# Fitting an antibody to a charged surface on an MGMT family protein

The site on this MGMT family protein from the TACK group posed a problem of mixed charge. Acidic and basic side chains lay close together among exposed leucines, so an antibody had to cover hydrophobic patches and pair charges while tolerating like-charged neighbors.

Target sequence: MPLLVYQIKEGKIRRAKIEDYIEIVSAILQLIPEGRVSSYGSIAKALNVNPKLIGKIMKLNKHPIVYPCHRIIKSDGKIGGYSGPGGQKFKKMLLEFEGVKILKNDRVDLESFIDINDLCR

Starting antibody Fv: VH: QVQLQQSGPEDVKPGASVKISCKASGYSITETSYLINWVKQSPGKGLEWLAHISSSGRSVYNPSLKSRATLTVDKSSSTVYLELRSLTSEDSSVYYCARRTSRGRIWAMAYWGQGTTVTVSS VL: DIVMTQTPSSLPVSLGDQASISCRSSQSVLSSDGNNFLEWYLQKPGQSPKLLIYKASNRASGVPDRFSGSGSGTDFTLKISRVEAEDLGIYYCFQTWYEPRTFGAGTKLELK

Structure prediction before any mutation:
């Protein structure tokens, strides 16, 4: 079921476009607390979209400090890439600074993981 | 107080399966995260970490289980299950569940169940 | 797998003695952000294990201050400044930096 957008000024409903998904994903990123992480798959499940779309949206994040995309990891628990300066090494440093436990094999410990659906309850 | 109540003793034959429950009480189901760990203690031996599962159902297993174990969570009853399959006499042990505290960067098993004895005999 | 070696395997004491238990890991458990991922647990006879120390040196809630943990990297020590009867049992160290997580074989603290 696709995401629908209510256009207040027009009083109409339309299908979401990429810009609408960017807005919603950006808001979801702000719900992930410091010291917690979520996954591309968890966001995709919450929005009922393909995880590849979430990956595209993360690459378009122009404000990674405000919309903390470093808190999104791979479904297998590995930290994954970071498009910002410093790459994965910097992402790891940010997460550790925020209180995320990262194991020797660069897997985020499961206690730090939050499913997006649990945030929206 | 967090309390963990495990299911009762199991006497089974080799090759069978067993499903042990660990029911949590004394904390809100809306807490941001928690992990339930499973720890094995064979007679006269020490402790072995087996696996853990998060409240979201994500799990990690010790390779020593050789894919014979499955962890599941039932959020509605705050219960975690450990299923062990293809049992042998080496699986005769006490099985503990233990919860890590979710606060203060402690990341340690602060709350333990009373243990469930599994006996595998011919 | 990371091997955690505890010494001694048995430690006979009299009440009021100071006791010292060693735990050595086969590789460092000190993380890049400065945490030693080593814990100490006590299992009293007939009881479940109880958390004593986390991150090598921090006492868990309700643990008396006669217990202290120290060390870093590969070598860790648990000290009990004045042993009481309630301290008797088996002490385990536990590392959580490497997967799978591994316990030491245990040190039995018992009366002479």

All structures and changes in binding described here came from computation, and none was measured. Numbering is sequential along each chain. Antibody residues carry a VH or VL label, and unlabelled residues belong to the target. Each candidate was compared with the baseline, the best design up to that point.

## Arginine in place of VH Ser33

With arginine in place of VH Ser33 in CDR-H1, the complex was predicted to be more stable. Serine had hydrogen-bonded to the Glu111 backbone, whereas arginine lay against Glu111 and Arg36. Its longer reach probably outweighed the like charge of Arg36. This candidate became the baseline.

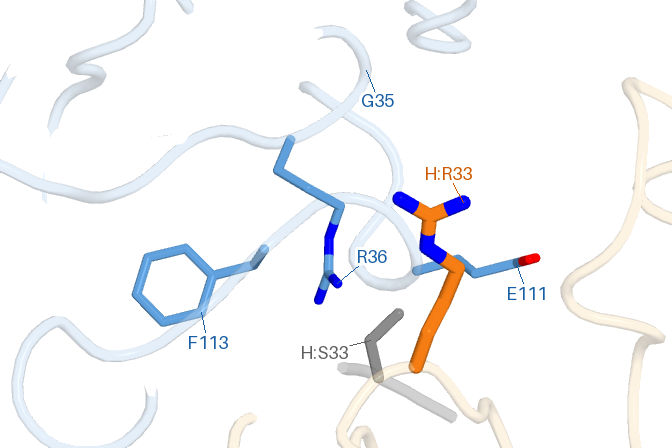
Arginine (orange) in place of VH Ser33 (gray), with target Gly35, Arg36, Glu111 and Phe113 in blue. Dashes in these pictures mark polar contacts in a single prediction; some don't hold up in repeat predictions, and the text doesn't count them.

## Asparagine in place of VL Asp33

Asparagine in place of VL Asp33 in CDR-L1 was about neutral for predicted binding. The amide kept contact with Glu96 without facing it with another acid. VH Arg33 and VH Ser102 gained hydrogen bonds, while VL Trp97 lost contact with Ile102. The baseline stayed.

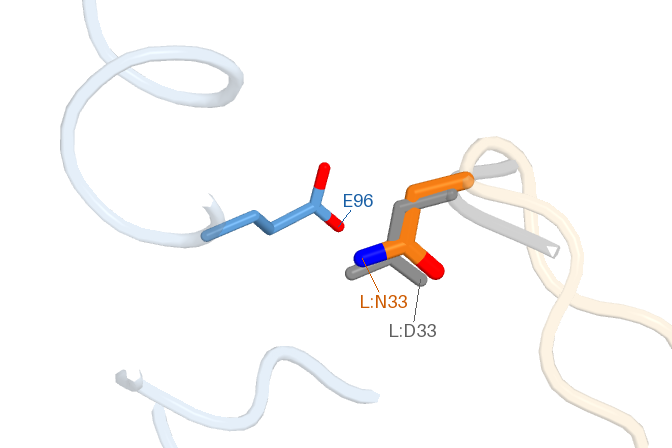
Asparagine in place of VL Asp33, beside Glu96.

## Serine in place of VH Leu35, tyrosine in place of VL Asp33

According to the prediction, these replacements made the antibody far worse at holding the target. In CDR-H1, leucine had covered Leu110, but serine only grazed Glu111. Tyrosine met Glu96 and Phe97 and made a backbone hydrogen bond to Glu96. Lost hydrophobic cover or added bulk could have been responsible.

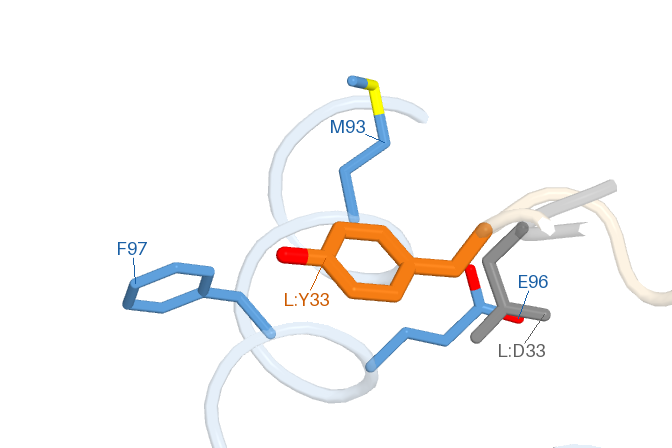
Tyrosine in place of VL Asp33, with Met93, Glu96 and Phe97.

## Histidine in place of VH Trp107, proline in place of VL Arg101

Due to this pair, the modelled interaction was severely undermined, and no reliable bound arrangement emerged. The CDR-H3 tryptophan had rested against target Lys101, and the CDR-L3 arginine had formed a salt bridge with Asp109. A smaller ring or proline's constrained backbone may have disrupted that fit.

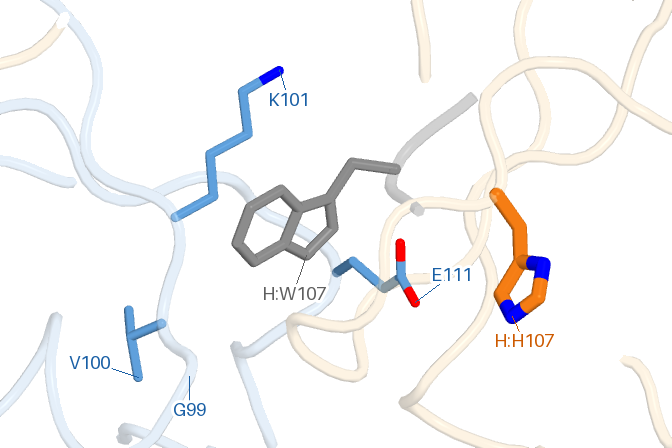
Histidine in place of VH Trp107, laid onto the baseline's pose near target Gly99, Lys101 and Glu111.

## Lysine in place of VL Asp33

With lysine in place of VL Asp33, the computed complex was far less stable. Aspartate had sat beside Glu96, so charge alone would have suggested a gain. The candidate could not be placed confidently, leaving no contacts to explain the loss, though lysine's length may have mattered.

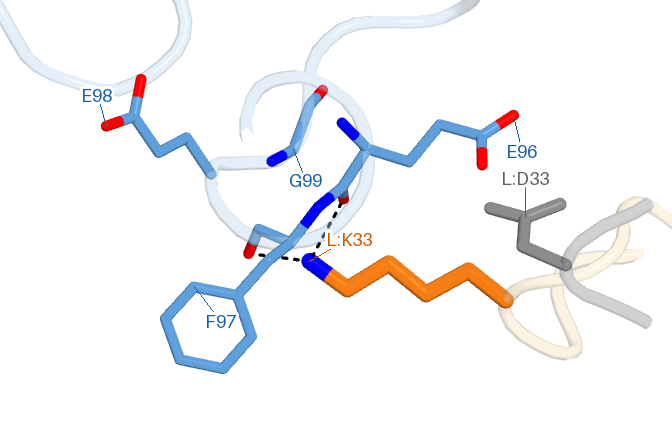
Lysine in place of VL Asp33, with Glu96, Phe97, Glu98 and Gly99.

## Threonine in place of VL Ser32

Threonine in place of VL Ser32 in CDR-L1 was predicted to be roughly neutral for binding. A hydrogen bond to Glu96 gave way to one with Lys92, apparently an even trade for these small hydroxyl side chains. Serine was retained.

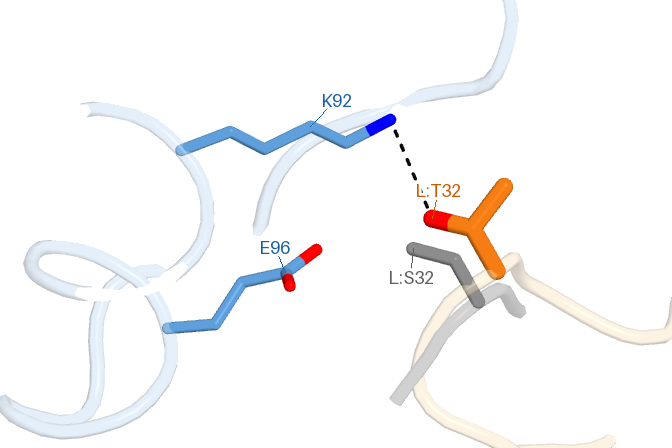
Threonine in place of VL Ser32, with Lys92 and Glu96.

## Tyrosine in place of VL Glu99

In the prediction, tyrosine in place of VL Glu99 left the antibody much worse at holding the target. This CDR-L3 glutamate had touched Leu103 and paired with Arg107. Tyrosine's placement was uncertain, but a neutral ring cannot supply that salt bridge, which plausibly explained the loss.

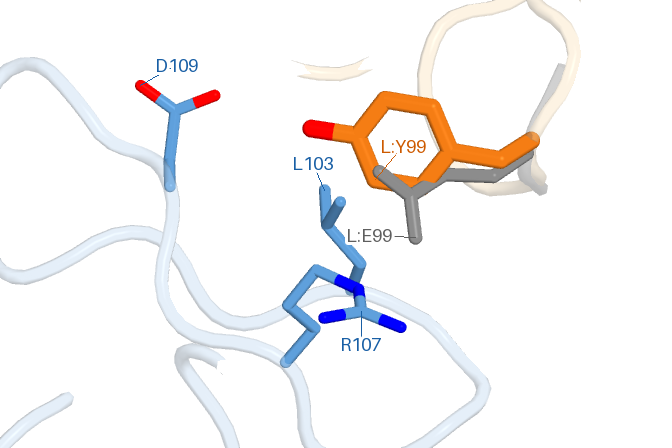
Tyrosine in place of VL Glu99, overlaid on the baseline's pose with Leu103, Arg107 and Asp109.

## Lysine in place of VH Arg100, glutamate in place of VL Asp33

These replacements greatly undermined the predicted interaction. In CDR-H3, lysine kept arginine's salt bridges to Asp109 and Glu111, while glutamate stayed against Glu96 as aspartate had. VH Arg105 lost contact with Gly99, but the contacts hardly explained so large a drop. Conserving charge was evidently not enough.

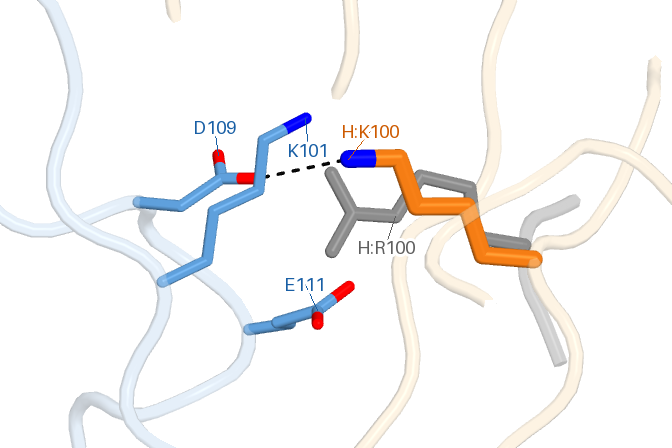
Lysine in place of VH Arg100, with target Lys101, Asp109 and Glu111.

## Serine in place of VL Phe37

Following this CDR-L1 replacement, the modelled complex was less stable. Phenylalanine had pressed against target Lys101, which serine scarcely reached. Packing also disappeared between VH Arg33 and Glu111, and between VH Arg105 and Gly99. The ring probably supported the interface by covering lysine's hydrocarbon stem.

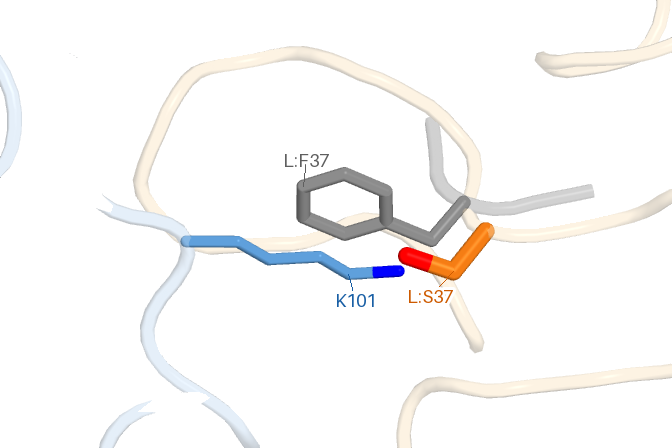
Serine in place of VL Phe37, beside target Lys101.

## Aspartate in place of VH Ser54, valine in place of VL Thr96

This pair was strongly unfavorable for predicted binding and gave no dependable pose. The CDR-H2 serine had contacted Leu110, and the CDR-L3 threonine had hydrogen-bonded to target Lys101 through backbone and side chain. Putting a charge against leucine or removing the threonine hydroxyl could each have been costly.

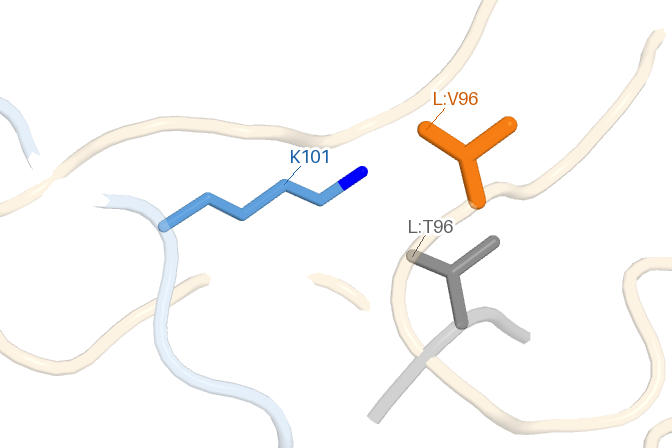
Valine in place of VL Thr96, beside target Lys101.

## Glutamine in place of VH Arg58, tyrosine in place of VH Ser102

Together, these were predicted to make the antibody far worse at holding the target. The CDR-H2 arginine had hydrogen-bonded to Ser39 and the Ser75 backbone while lying against Leu110 and Phe113. The CDR-H3 serine had only brushed Glu111. With the new geometry unresolved, lost reach and crowding both remained possible causes.

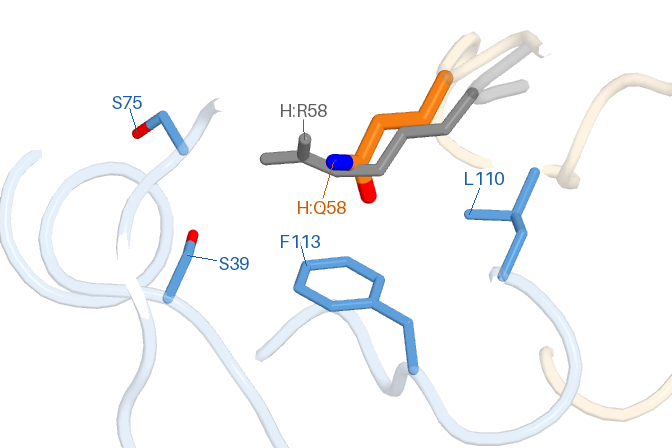
Glutamine in place of VH Arg58, with Ser39, Ser75, Leu110 and Phe113.

## Isoleucine in place of VH His52, methionine in place of VH Ser59

Due to these CDR-H2 replacements, the computed interaction was badly undermined. Both original residues had lightly touched Leu110, and histidine also Asp109. Such faint contacts did not explain the result, and the candidate had no trustworthy placement. Either residue may have helped shape the loop.

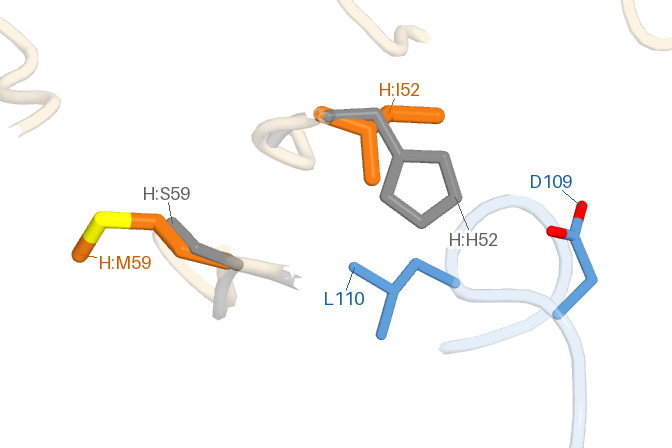
Isoleucine in place of VH His52 and methionine in place of VH Ser59, with Asp109 and Leu110.

## Tyrosine in place of VL Trp97, lysine in place of VL Arg101

Following these CDR-L3 replacements, the predicted complex was more stable. Tyrosine gave up Ile102 but kept the packing against Leu103 and Lys104 and the backbone hydrogen bond with Lys104. Lysine made no persistent contact, losing both arginine's salt bridge to Asp109 and its proximity to target Lys101. Reduced repulsion or a smaller ring may have helped, but neither was isolated. Both replacements entered the baseline.

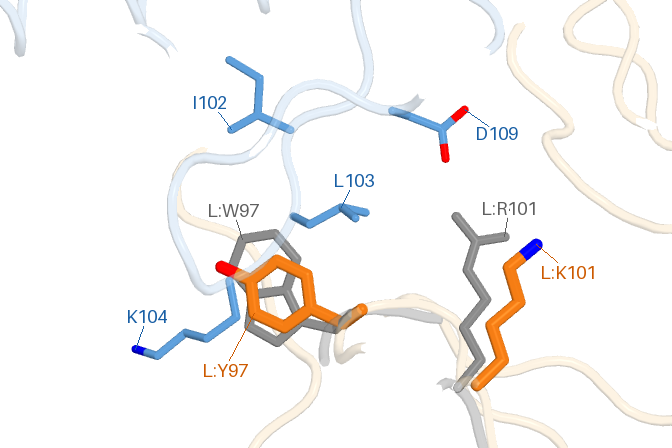
Tyrosine in place of VL Trp97 and lysine in place of VL Arg101, with Ile102, Leu103, Lys104 and Asp109.

## Alanine in place of VH Arg33, glutamate in place of VL Ser32

This combination was highly unfavorable for modelled binding. In the updated baseline, arginine had formed a salt bridge with Glu111 and hydrogen bonds to Ser112 and the Gly35 and Gly99 backbones. Alanine merely skimmed Arg36 and Glu111. Glutamate exchanged serine's hydrogen bond to Glu96 for a salt bridge with Lys92. Losing arginine's network probably hurt, although glutamate may have contributed.

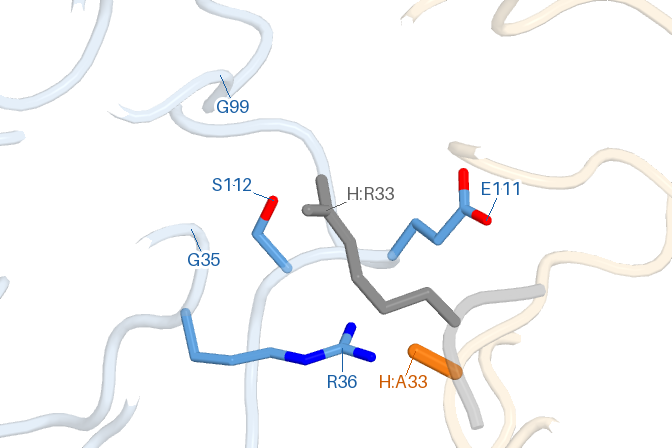
Alanine in place of VH Arg33, with Gly35, Arg36, Gly99, Glu111 and Ser112.

## Lysine in place of VL Phe37, leucine in place of VL Tyr98

According to the prediction, this pair made the antibody much worse at holding the target. The rings had lain against target Lys101 and Lys104, respectively, and the new contacts could not be established. Losing flat surfaces and bringing a positive charge toward target Lys101 were plausible penalties.

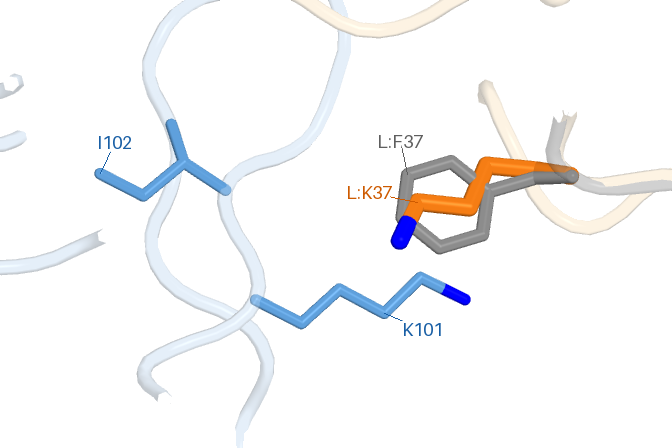
Lysine in place of VL Phe37, laid onto the baseline's pose with target Lys101 and Ile102.

## Glutamine in place of VH Thr32, lysine in place of VL Phe37

With these replacements, the predicted interaction was severely undermined, and the binding geometry was uncertain. The CDR-H1 threonine had hydrogen-bonded to Arg36, and the ring covering target Lys101 was again removed. The recurring lysine was a reasonable suspect, but it was never tried alone at this position.

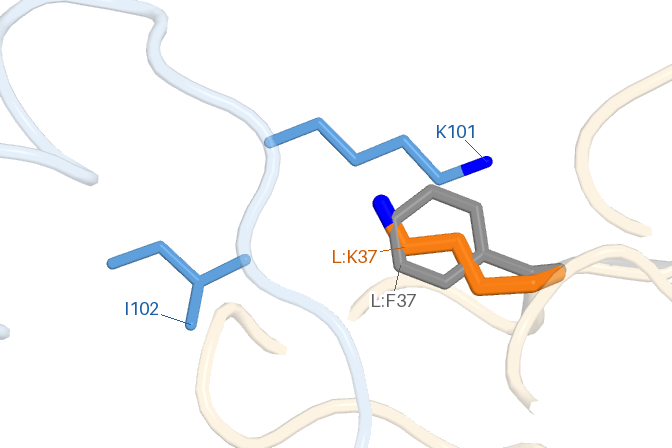
Lysine in place of VL Phe37, superimposed on the baseline's pose beside target Lys101 and Ile102.

## Serine in place of VH Arg33, tryptophan in place of VL Tyr97

Following these returns to the starting residues, the computed complex was far less stable. Serine touched Arg36 and hydrogen-bonded to the Glu111 backbone but lacked arginine's wider network. Tryptophan made the same contacts as tyrosine. VH Thr32 and VL Thr96 lost hydrogen bonds, and VL Ser32 switched from Glu96 to Lys92. Given arginine's earlier gain on its own, its removal was the likelier cause.

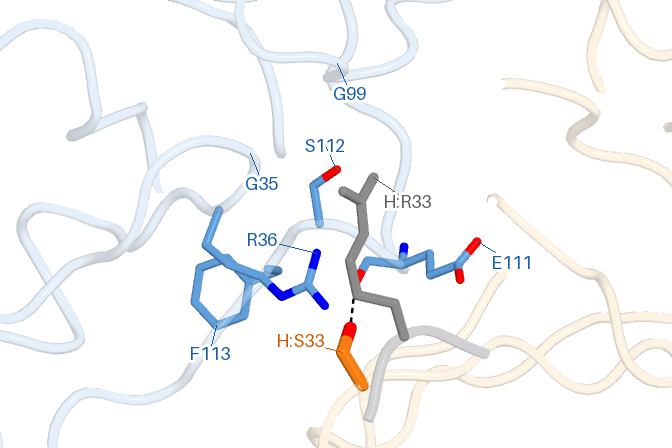
Serine in place of VH Arg33, with Gly35, Arg36, Gly99, Glu111, Ser112 and Phe113.

## The resulting design and what the target favored

The best design carried arginine in place of VH Ser33, tyrosine in place of VL Trp97 and lysine in place of VL Arg101. It was predicted to bind far better than the start, with moderate confidence in the modelled interface.

Final sequence: VH: QVQLQQSGPEDVKPGASVKISCKASGYSITETRYLINWVKQSPGKGLEWLAHISSSGRSVYNPSLKSRATLTVDKSSSTVYLELRSLTSEDSSVYYCARRTSRGRIWAMAYWGQGTTVTVSS VL: DIVMTQTPSSLPVSLGDQASISCRSSQSVLSSDGNNFLEWYLQKPGQSPKLLIYKASNRASGVPDRFSGSGSGTDFTLKISRVEAEDLGIYYCFQTYYEPKTFGAGTKLELK

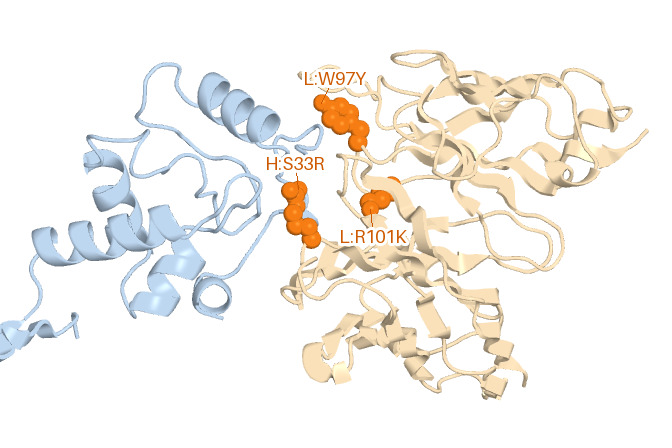
The final complex, with the target pale blue, the antibody pale orange and side chains differing from the start as orange spheres.

The predictions favored long basic side chains around the target's acids, with VH Arg33 reaching Glu111 and nearby backbone groups, and VH Arg100 bridging Asp109 and Glu111. They also favored an aromatic ring, VL Phe37, against target Lys101 and an acid, VL Glu99, opposite Arg107. Single replacements supported VH Arg33, VL Phe37 and VL Glu99 most directly.

Other preferences rested on contacts and paired replacements. VH Leu35 and VH Arg58 supplied hydrocarbon surface over Leu110, VH Trp107 and VL Thr96 offered target Lys101 a ring and a hydroxyl, and VL Tyr97 and VL Tyr98 lined the Leu103–Lys104 stretch. Near Glu96, small polar residues were tolerated, including threonine in place of VL Ser32 and asparagine in place of VL Asp33.

The predictions argued against larger residues in place of VL Asp33, against stripping away the rings beside the target's lysines, and against choosing a replacement by charge alone.